User: What surface does this minibinder cover on its target, an anti-sigma factor antagonist from Saccharothrix?

Target sequence: MSEEPTSAPITVRADTIGDVPVLRIAGELDMQTTEVVRGELLVRLDVAGGPLVLDLTEVTFLSSSGLALLVEAAQHAERRGTAFVIAAAHRAVLRPIQATNLDEELPVYPRLDHALAALGGPTGARTSSPGD

Starting binder sequence: PSRAERVIISNIDKLYKLGVMPEEKYEMFMREVEESEPAFVLNLLAHYAIAVILMAAGLISKEKLEEVIRIDKEMNKQYEELFGN

Predicted complex (target, then binder):
Amino acid sequence: MSEEPTSAPITVRADTIGDVPVLRIAGELDMQTTEVVRGELLVRLDVAGGPLVLDLTEVTFLSSSGLALLVEAAQHAERRGTAFVIAAAHRAVLRPIQATNLDEELPVYPRLDHALAALGGPTGARTSSPGD
Amino acid sequence: PSRAERVIISNIDKLYKLGVMPEEKYEMFMREVEESEPAFVLNLLAHYAIAVILMAAGLISKEKLEEVIRIDKEMNKQYEELFGN
């Protein structure tokens, strides 16, 4: 059973759009809530061959622990060969990535639909929509 | 400058003088001090310190790395003192 701790000021929700798994996060990524998200995120990245979108568009605060998690997740995905992208809209997430020059390390898109398009874009025979 | 702004500028100066912050980033952070809420800027600077720790380990001396870690820990403490309860 997935854990969704009710004592944390964060919402973690698993979803699927098309055939793409999406992990949706809402609230604040501080030191404690980052650990909740870490568990859910890394398990899903360990699923072989599948893409994953981390949807941070409703995240309003990112601690340095949260930023470290994003780097860890991207490196983990790279090691596994998993297509991994991030959707983020709030300056609390975007500015840290820009200020640290991590935008080359982290595949971040401004909206969820942009992140999904990046996984199933017109670049090849691969598709993420039904009927593939 | 406010007390929070002086704390932030002090930390920017420490990272710059340590040689882990290029001129471009120094100028960017000094602009942020003028343009953004102090809590946001101090947190942003803590992000910068963590990025140095994660991405520059093995590329800078152990002495510099340990100092960045110390600055990061102090900034987190300062954040709680200034913007916590």

Advisor: It covers a patch of helices and loops, with the target's F61 to A68 on one side and R91 to E105 on the other. The structures are computer models, and every binding effect is a prediction from evaluating them. The best design so far serves as the template for each mutant.

User: The first mutant has K25M and F40Y. Binder K25 hydrogen-bonds to target N101 and the Q98 and A99 backbone, while F40 rests against target R91 and R95. How does it fare?

Advisor: It is strongly disfavored by the calculation, with no reliable binding mode. Methionine cannot donate lysine's hydrogen bonds, though the added tyrosine hydroxyl may also matter.

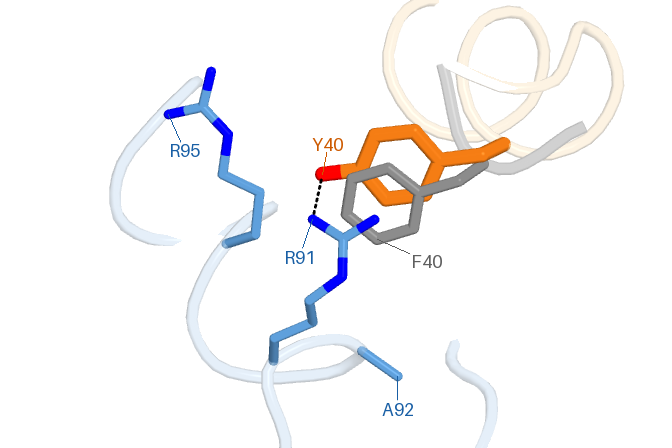
F40Y beside target R91, A92 and R95, with the old side chain gray, the new orange and target residues blue. Here and below, any dashes link polar atoms that lie close in one sampled model; the text counts only contacts that most of the models share.

User: What about E32K, H47Y and L54M? E32 forms a salt bridge with target R95, and L54 touches A68. H47 hydrogen-bonds to the target's L62 and S63 backbone and contacts S63, S64, L67 and P96.

Advisor: The calculation heavily disfavors them and cannot place the binder. Charge reversal near R95 and crowding at binder position 47 are both plausible causes.

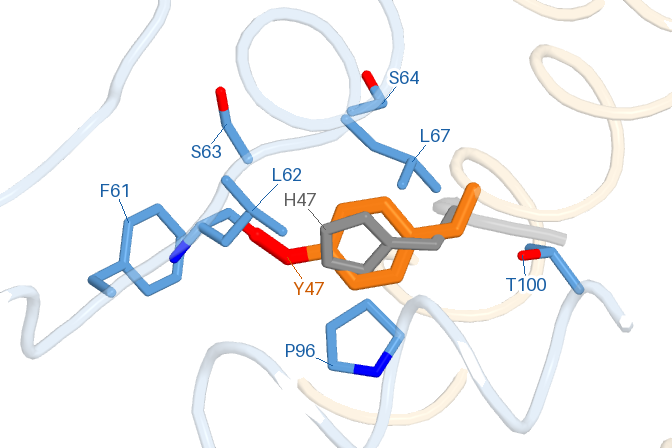
H47Y near target L62, S63, S64, L67 and P96.

User: And E32Q alone, at that same bridge to target R95?

Advisor: Strongly disfavored, with no dependable pose. Glutamine keeps the shape but drops the charge, suggesting that the salt bridge helps anchor the binder.

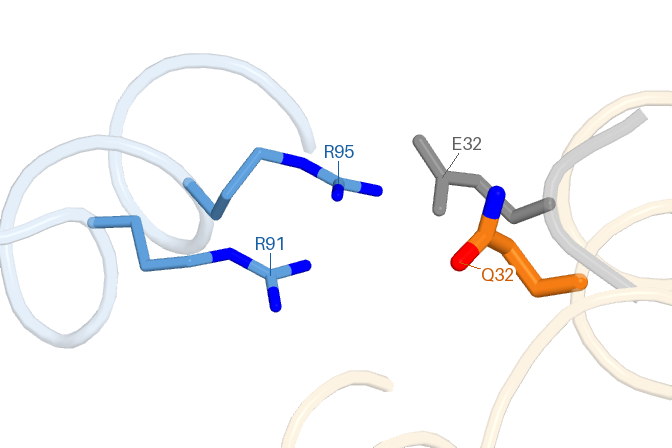
E32Q with target R91 and R95.

User: Binder A51 sits against target T100. What does A51Y do?

Advisor: It ranks far below the template, and its placement is uncertain. There is probably too little room for a ring where a methyl group fits.

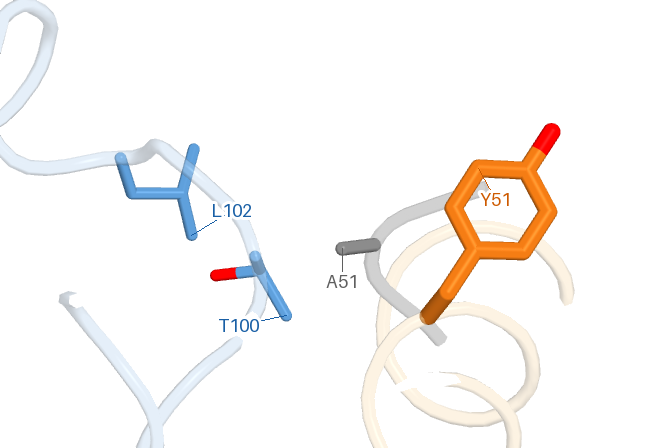
A51Y beside target T100 and L102.

User: Next are A39E, D72K and Y79A. Binder A39 and D72 make no lasting target contact, and Y79 only grazes target F61.

Advisor: The calculation disfavors this mutant sharply and finds no convincing complex. The contacts don't explain it, though the binder's own fold might suffer.

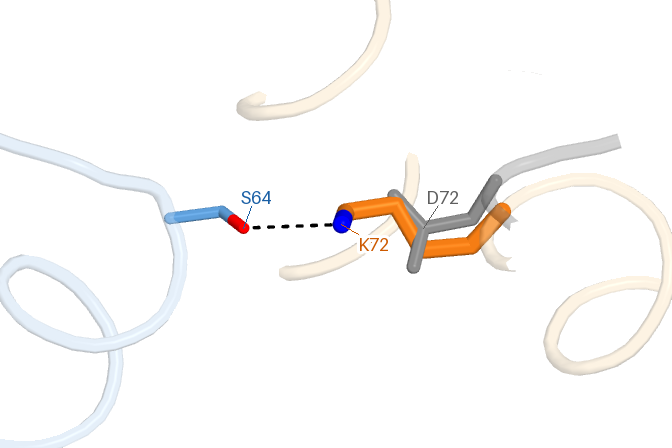
D72K with target S64.

User: How about S36N, L42M and H47N? S36 brushes target R91, L42 has no regular partner, and H47 lies against the target's S63, S64, L67 and P96, bonding to the L62 and S63 backbone.

Advisor: This mutant is strongly favored by the calculation and becomes the template. N36 hydrogen-bonds to target R91. N47 keeps the L62 backbone bond and touches S64, L67 and P96, but leaves S63. M42 still lacks a partner, while binder Y48 now meets target T100. The new bond or a better fit at 47 could be responsible, but neither is isolated.

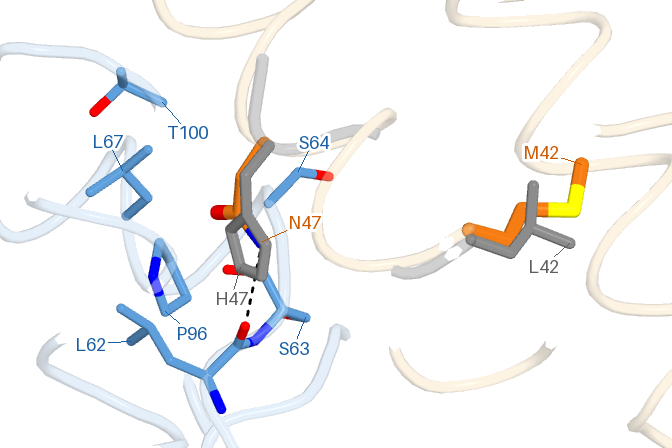
H47N and L42M, with target L62, S63, S64, L67 and P96.

User: On that template, what follows from E32R and A51E, at the contacts with target R95 and T100?

Advisor: The pair is heavily disfavored, leaving no trustworthy pose. Arginine may repel R95, and glutamate may bury a charge in a tight space.

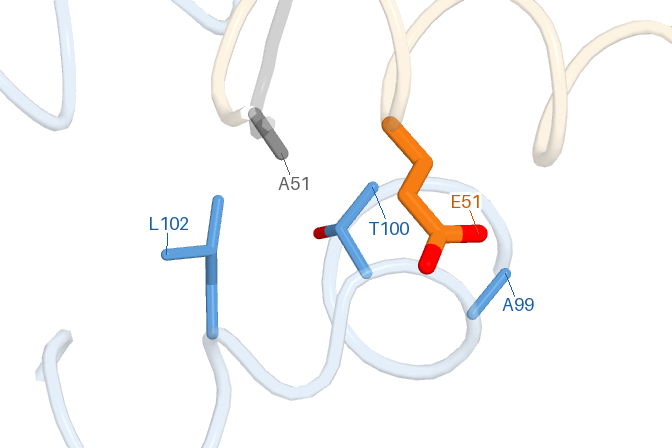
A51E near target A99, T100 and L102.

User: K25W and E32V replace the lysine bonding around target N101 and the glutamate paired with R95. What happens?

Advisor: The calculation puts them far behind, without a settled binding mode. Losing both charged anchors for hydrophobic side chains is a likely cause.

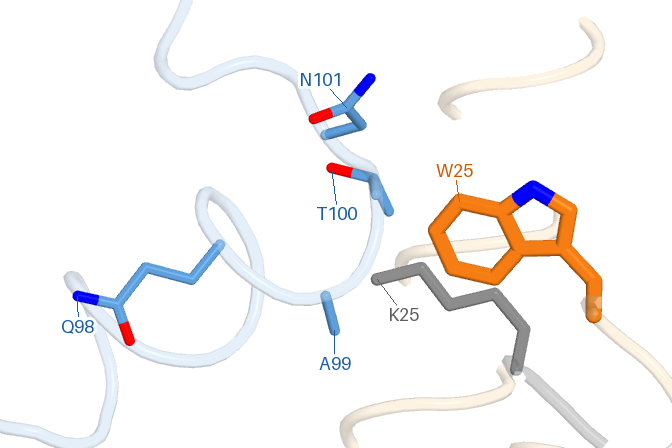
K25W beside target Q98, A99, T100 and N101.

User: And L44V with N47Y? L44 lies against target R95, P96 and A99, while N47 bonds to the target's L62 backbone.

Advisor: Strongly disfavored, and the binder's position is unclear. Valine may fall short of leucine's partners, while tyrosine may crowd the target backbone.

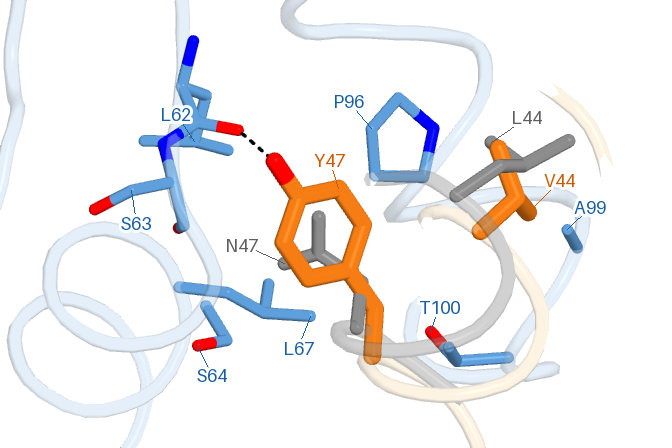
N47Y and L44V near target L62, L67, P96 and A99.

User: Consider L44K, Y48V and A51K. L44 covers target P96 and its neighbors, while Y48 and A51 both meet target T100.

Advisor: This set is sharply disfavored by the calculation, with no credible complex. The lysines probably bring charge into a largely nonpolar contact, and valine offers less surface than tyrosine.

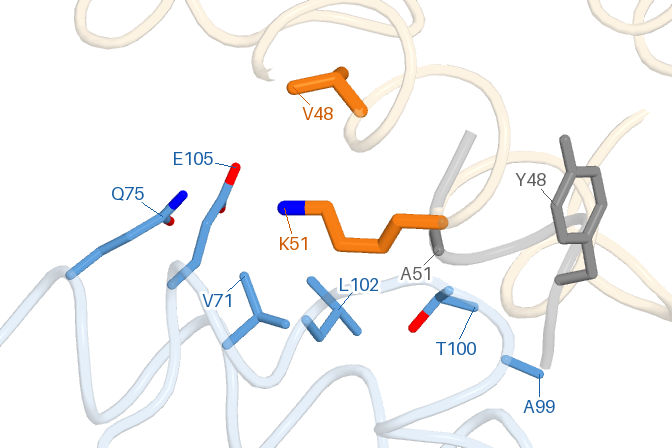
A51K and Y48V near target A99, T100, L102 and E105.

User: What of E32M and N43M? E32 pairs with target R95, and N43 touches target F61 while hydrogen-bonding to the L62 backbone.

Advisor: The calculation strongly disfavors them and yields no firm pose. Methionine can reproduce neither polar interaction, so either loss could matter.

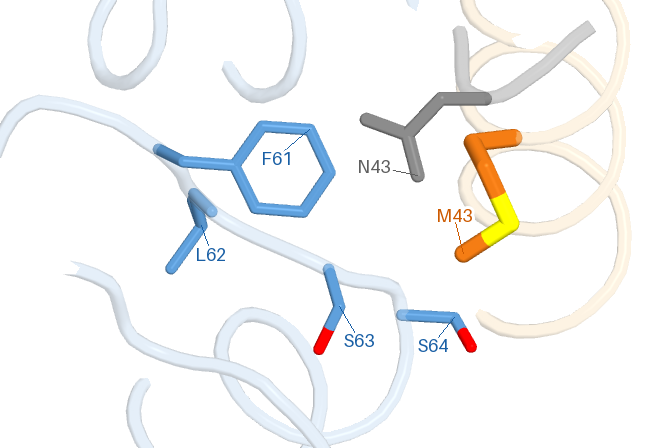
N43M with target F61, L62, S63 and S64.

User: Now F40M, L54E and M55V. F40 lies against target R91 and R95, L54 against A68 and V71, and M55 against L102 and E105.

Advisor: They fall far below the template, with no reliable placement. Losing a ring beside arginines, putting charge on a nonpolar patch and shortening methionine could each contribute.

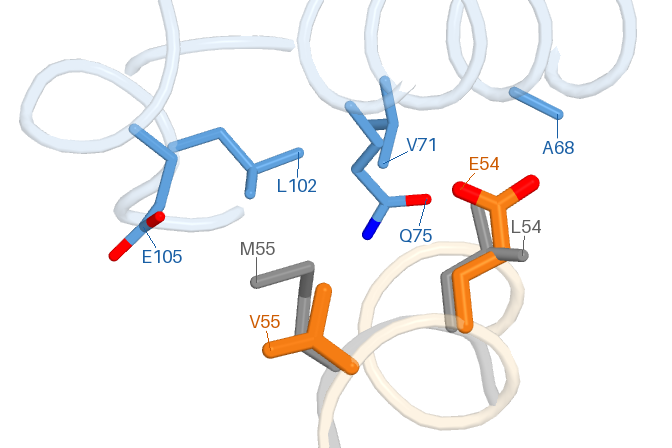
M55V and L54E laid onto the earlier design's pose, near target A68, V71, L102 and E105.

User: Binder A46 makes only glancing contact with target S64. How does A46L do?

Advisor: The calculation favors it, so it joins the template. Leucine still only skims S64, and binder Y48 loses its contact with target T100. The contacts don't account for the gain, which might come from packing within the binder.

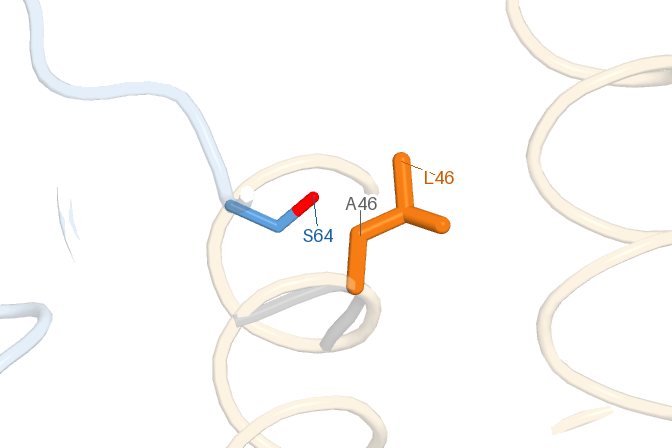
A46L beside target S64.

User: What about N36Q and N43S? N36 hydrogen-bonds to target R91, and N43 contacts target F61 and the L62 backbone.

Advisor: They are strongly disfavored. Q36 keeps the R91 bond and binder Y48 regains target T100, but S43 touches F61 without bonding to L62. Serine is probably too short, though glutamine may share the blame.

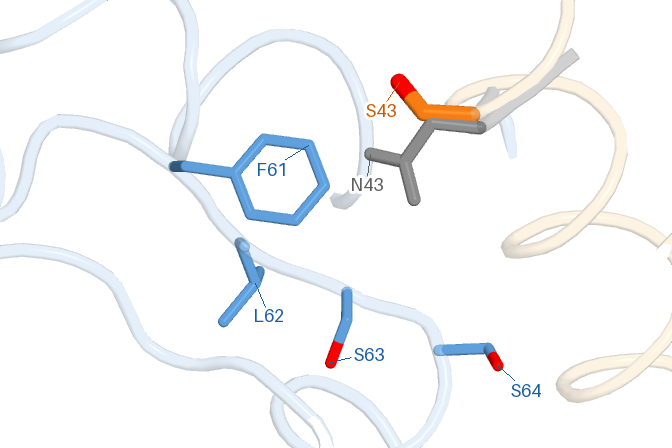
N43S near target F61, L62, S63 and S64.

User: Suppose N43S comes with N36D, replacing the same asparagines at target L62 and R91.

Advisor: That is disfavored by the calculation too, though less severely. D36 forms salt bridges with target R91 and R95, while S43 again lacks the backbone bond and binder N47 loses target S64. The added attraction may partly offset those losses.

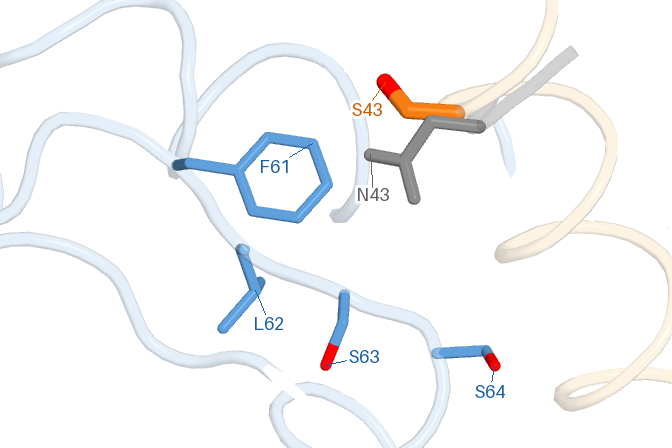
N43S with target F61, L62, S63 and S64.

User: And I50M with A56K? I50 touches target S64, and A56, in a binder loop, has no consistent partner.

Advisor: The calculation favors the pair, and both carry forward. M50 reaches target A68 as well as S64, while K56 makes no lasting contact. Methionine's longer reach may help, but its effect is not separated from lysine's.

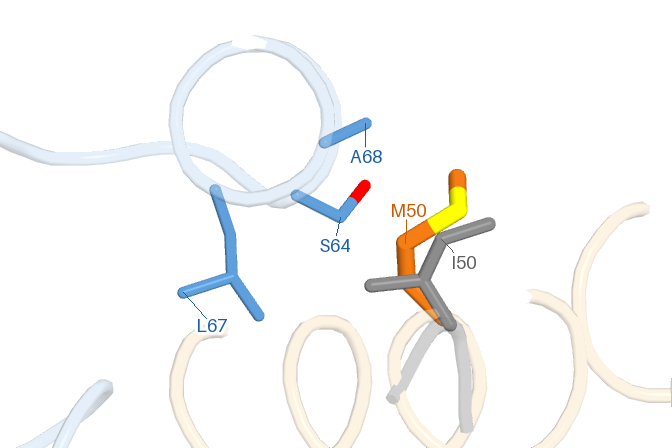
I50M beside target S64, L67 and A68.

User: What does E32R do by itself, at the salt bridge to target R95?

Advisor: It is plainly disfavored. R32 puts positive charge near R95, and binder N36 loses its bond to target R91. As with glutamine, the missing salt bridge is a likely cause, here joined by repulsion, although this mutant keeps a pose.

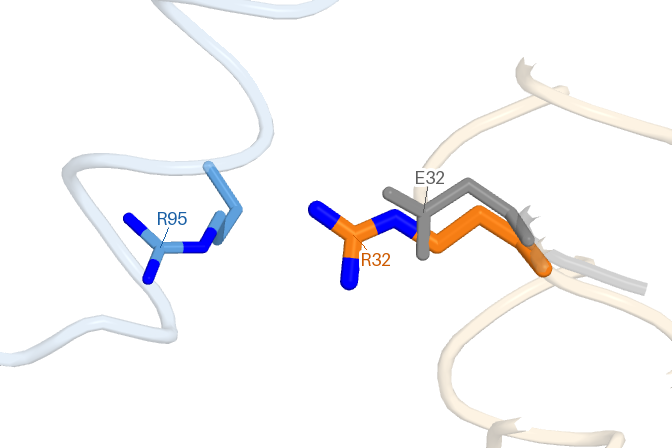
E32R beside target R95.

User: How about N43H and N47F, where both asparagines hydrogen-bond to the target's L62 backbone?

Advisor: The calculation heavily disfavors them and gives no dependable complex. The rings may crowd this loop, and phenylalanine's side chain cannot supply the hydrogen bond.

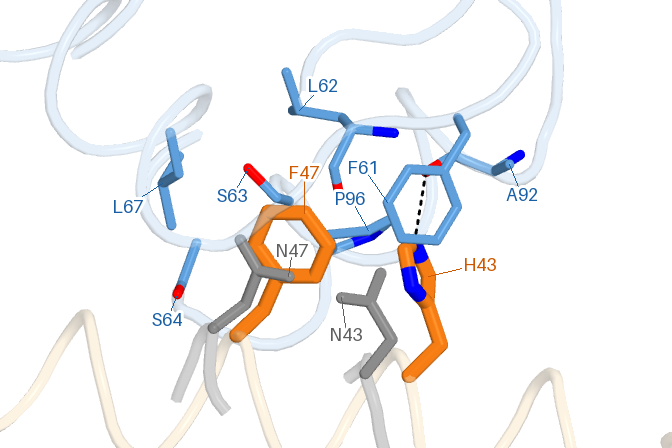
N47F and N43H near target F61, L62, S63, S64 and L67.

User: Which design is best overall?

Advisor: The one carrying S36N, L42M, A46L, H47N, I50M and A56K. It is strongly favored over the start, and its predicted interface is confident, with binder Y48 again touching target T100.

Final binder sequence: PSRAERVIISNIDKLYKLGVMPEEKYEMFMREVEENEPAFVMNLLLNYAMAVILMKAGLISKEKLEEVIRIDKEMNKQYEELFGN

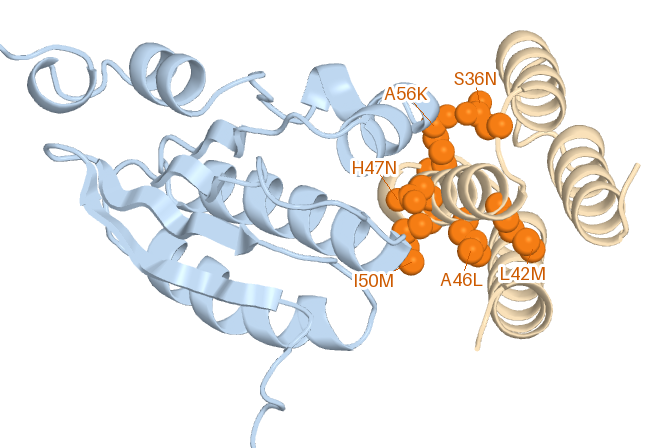
The final complex, with the target pale blue, the binder pale orange and side chains that differ from the start as orange spheres.

User: So what does this target want from a binder?

Advisor: The predictions favor a hydrophobic helix face bordered by polar anchors. Binder E32 supplies negative charge for target R95, N36 bonds to R91, and F40 lies against both. Compact amides at binder 43 and 47 bond to the target's L62 backbone, while K25 donates hydrogen bonds to N101 and the A99 backbone.

The packing comes from binder M28 on target A99, L44 on R95 and P96, Y48 and a small A51 on T100, M50 and L54 around A68, and M55 on L102 and E105. Leucine is favored at binder 46 despite little target contact.

Single edits argue against removing or reversing the charge at binder 32 and against a large ring at 51. Less certainly, since those edits come in groups, the predictions discourage serine at 43, tyrosine or phenylalanine at 47, hydrophobic replacements at 25, and charges at 44, 51 or 54.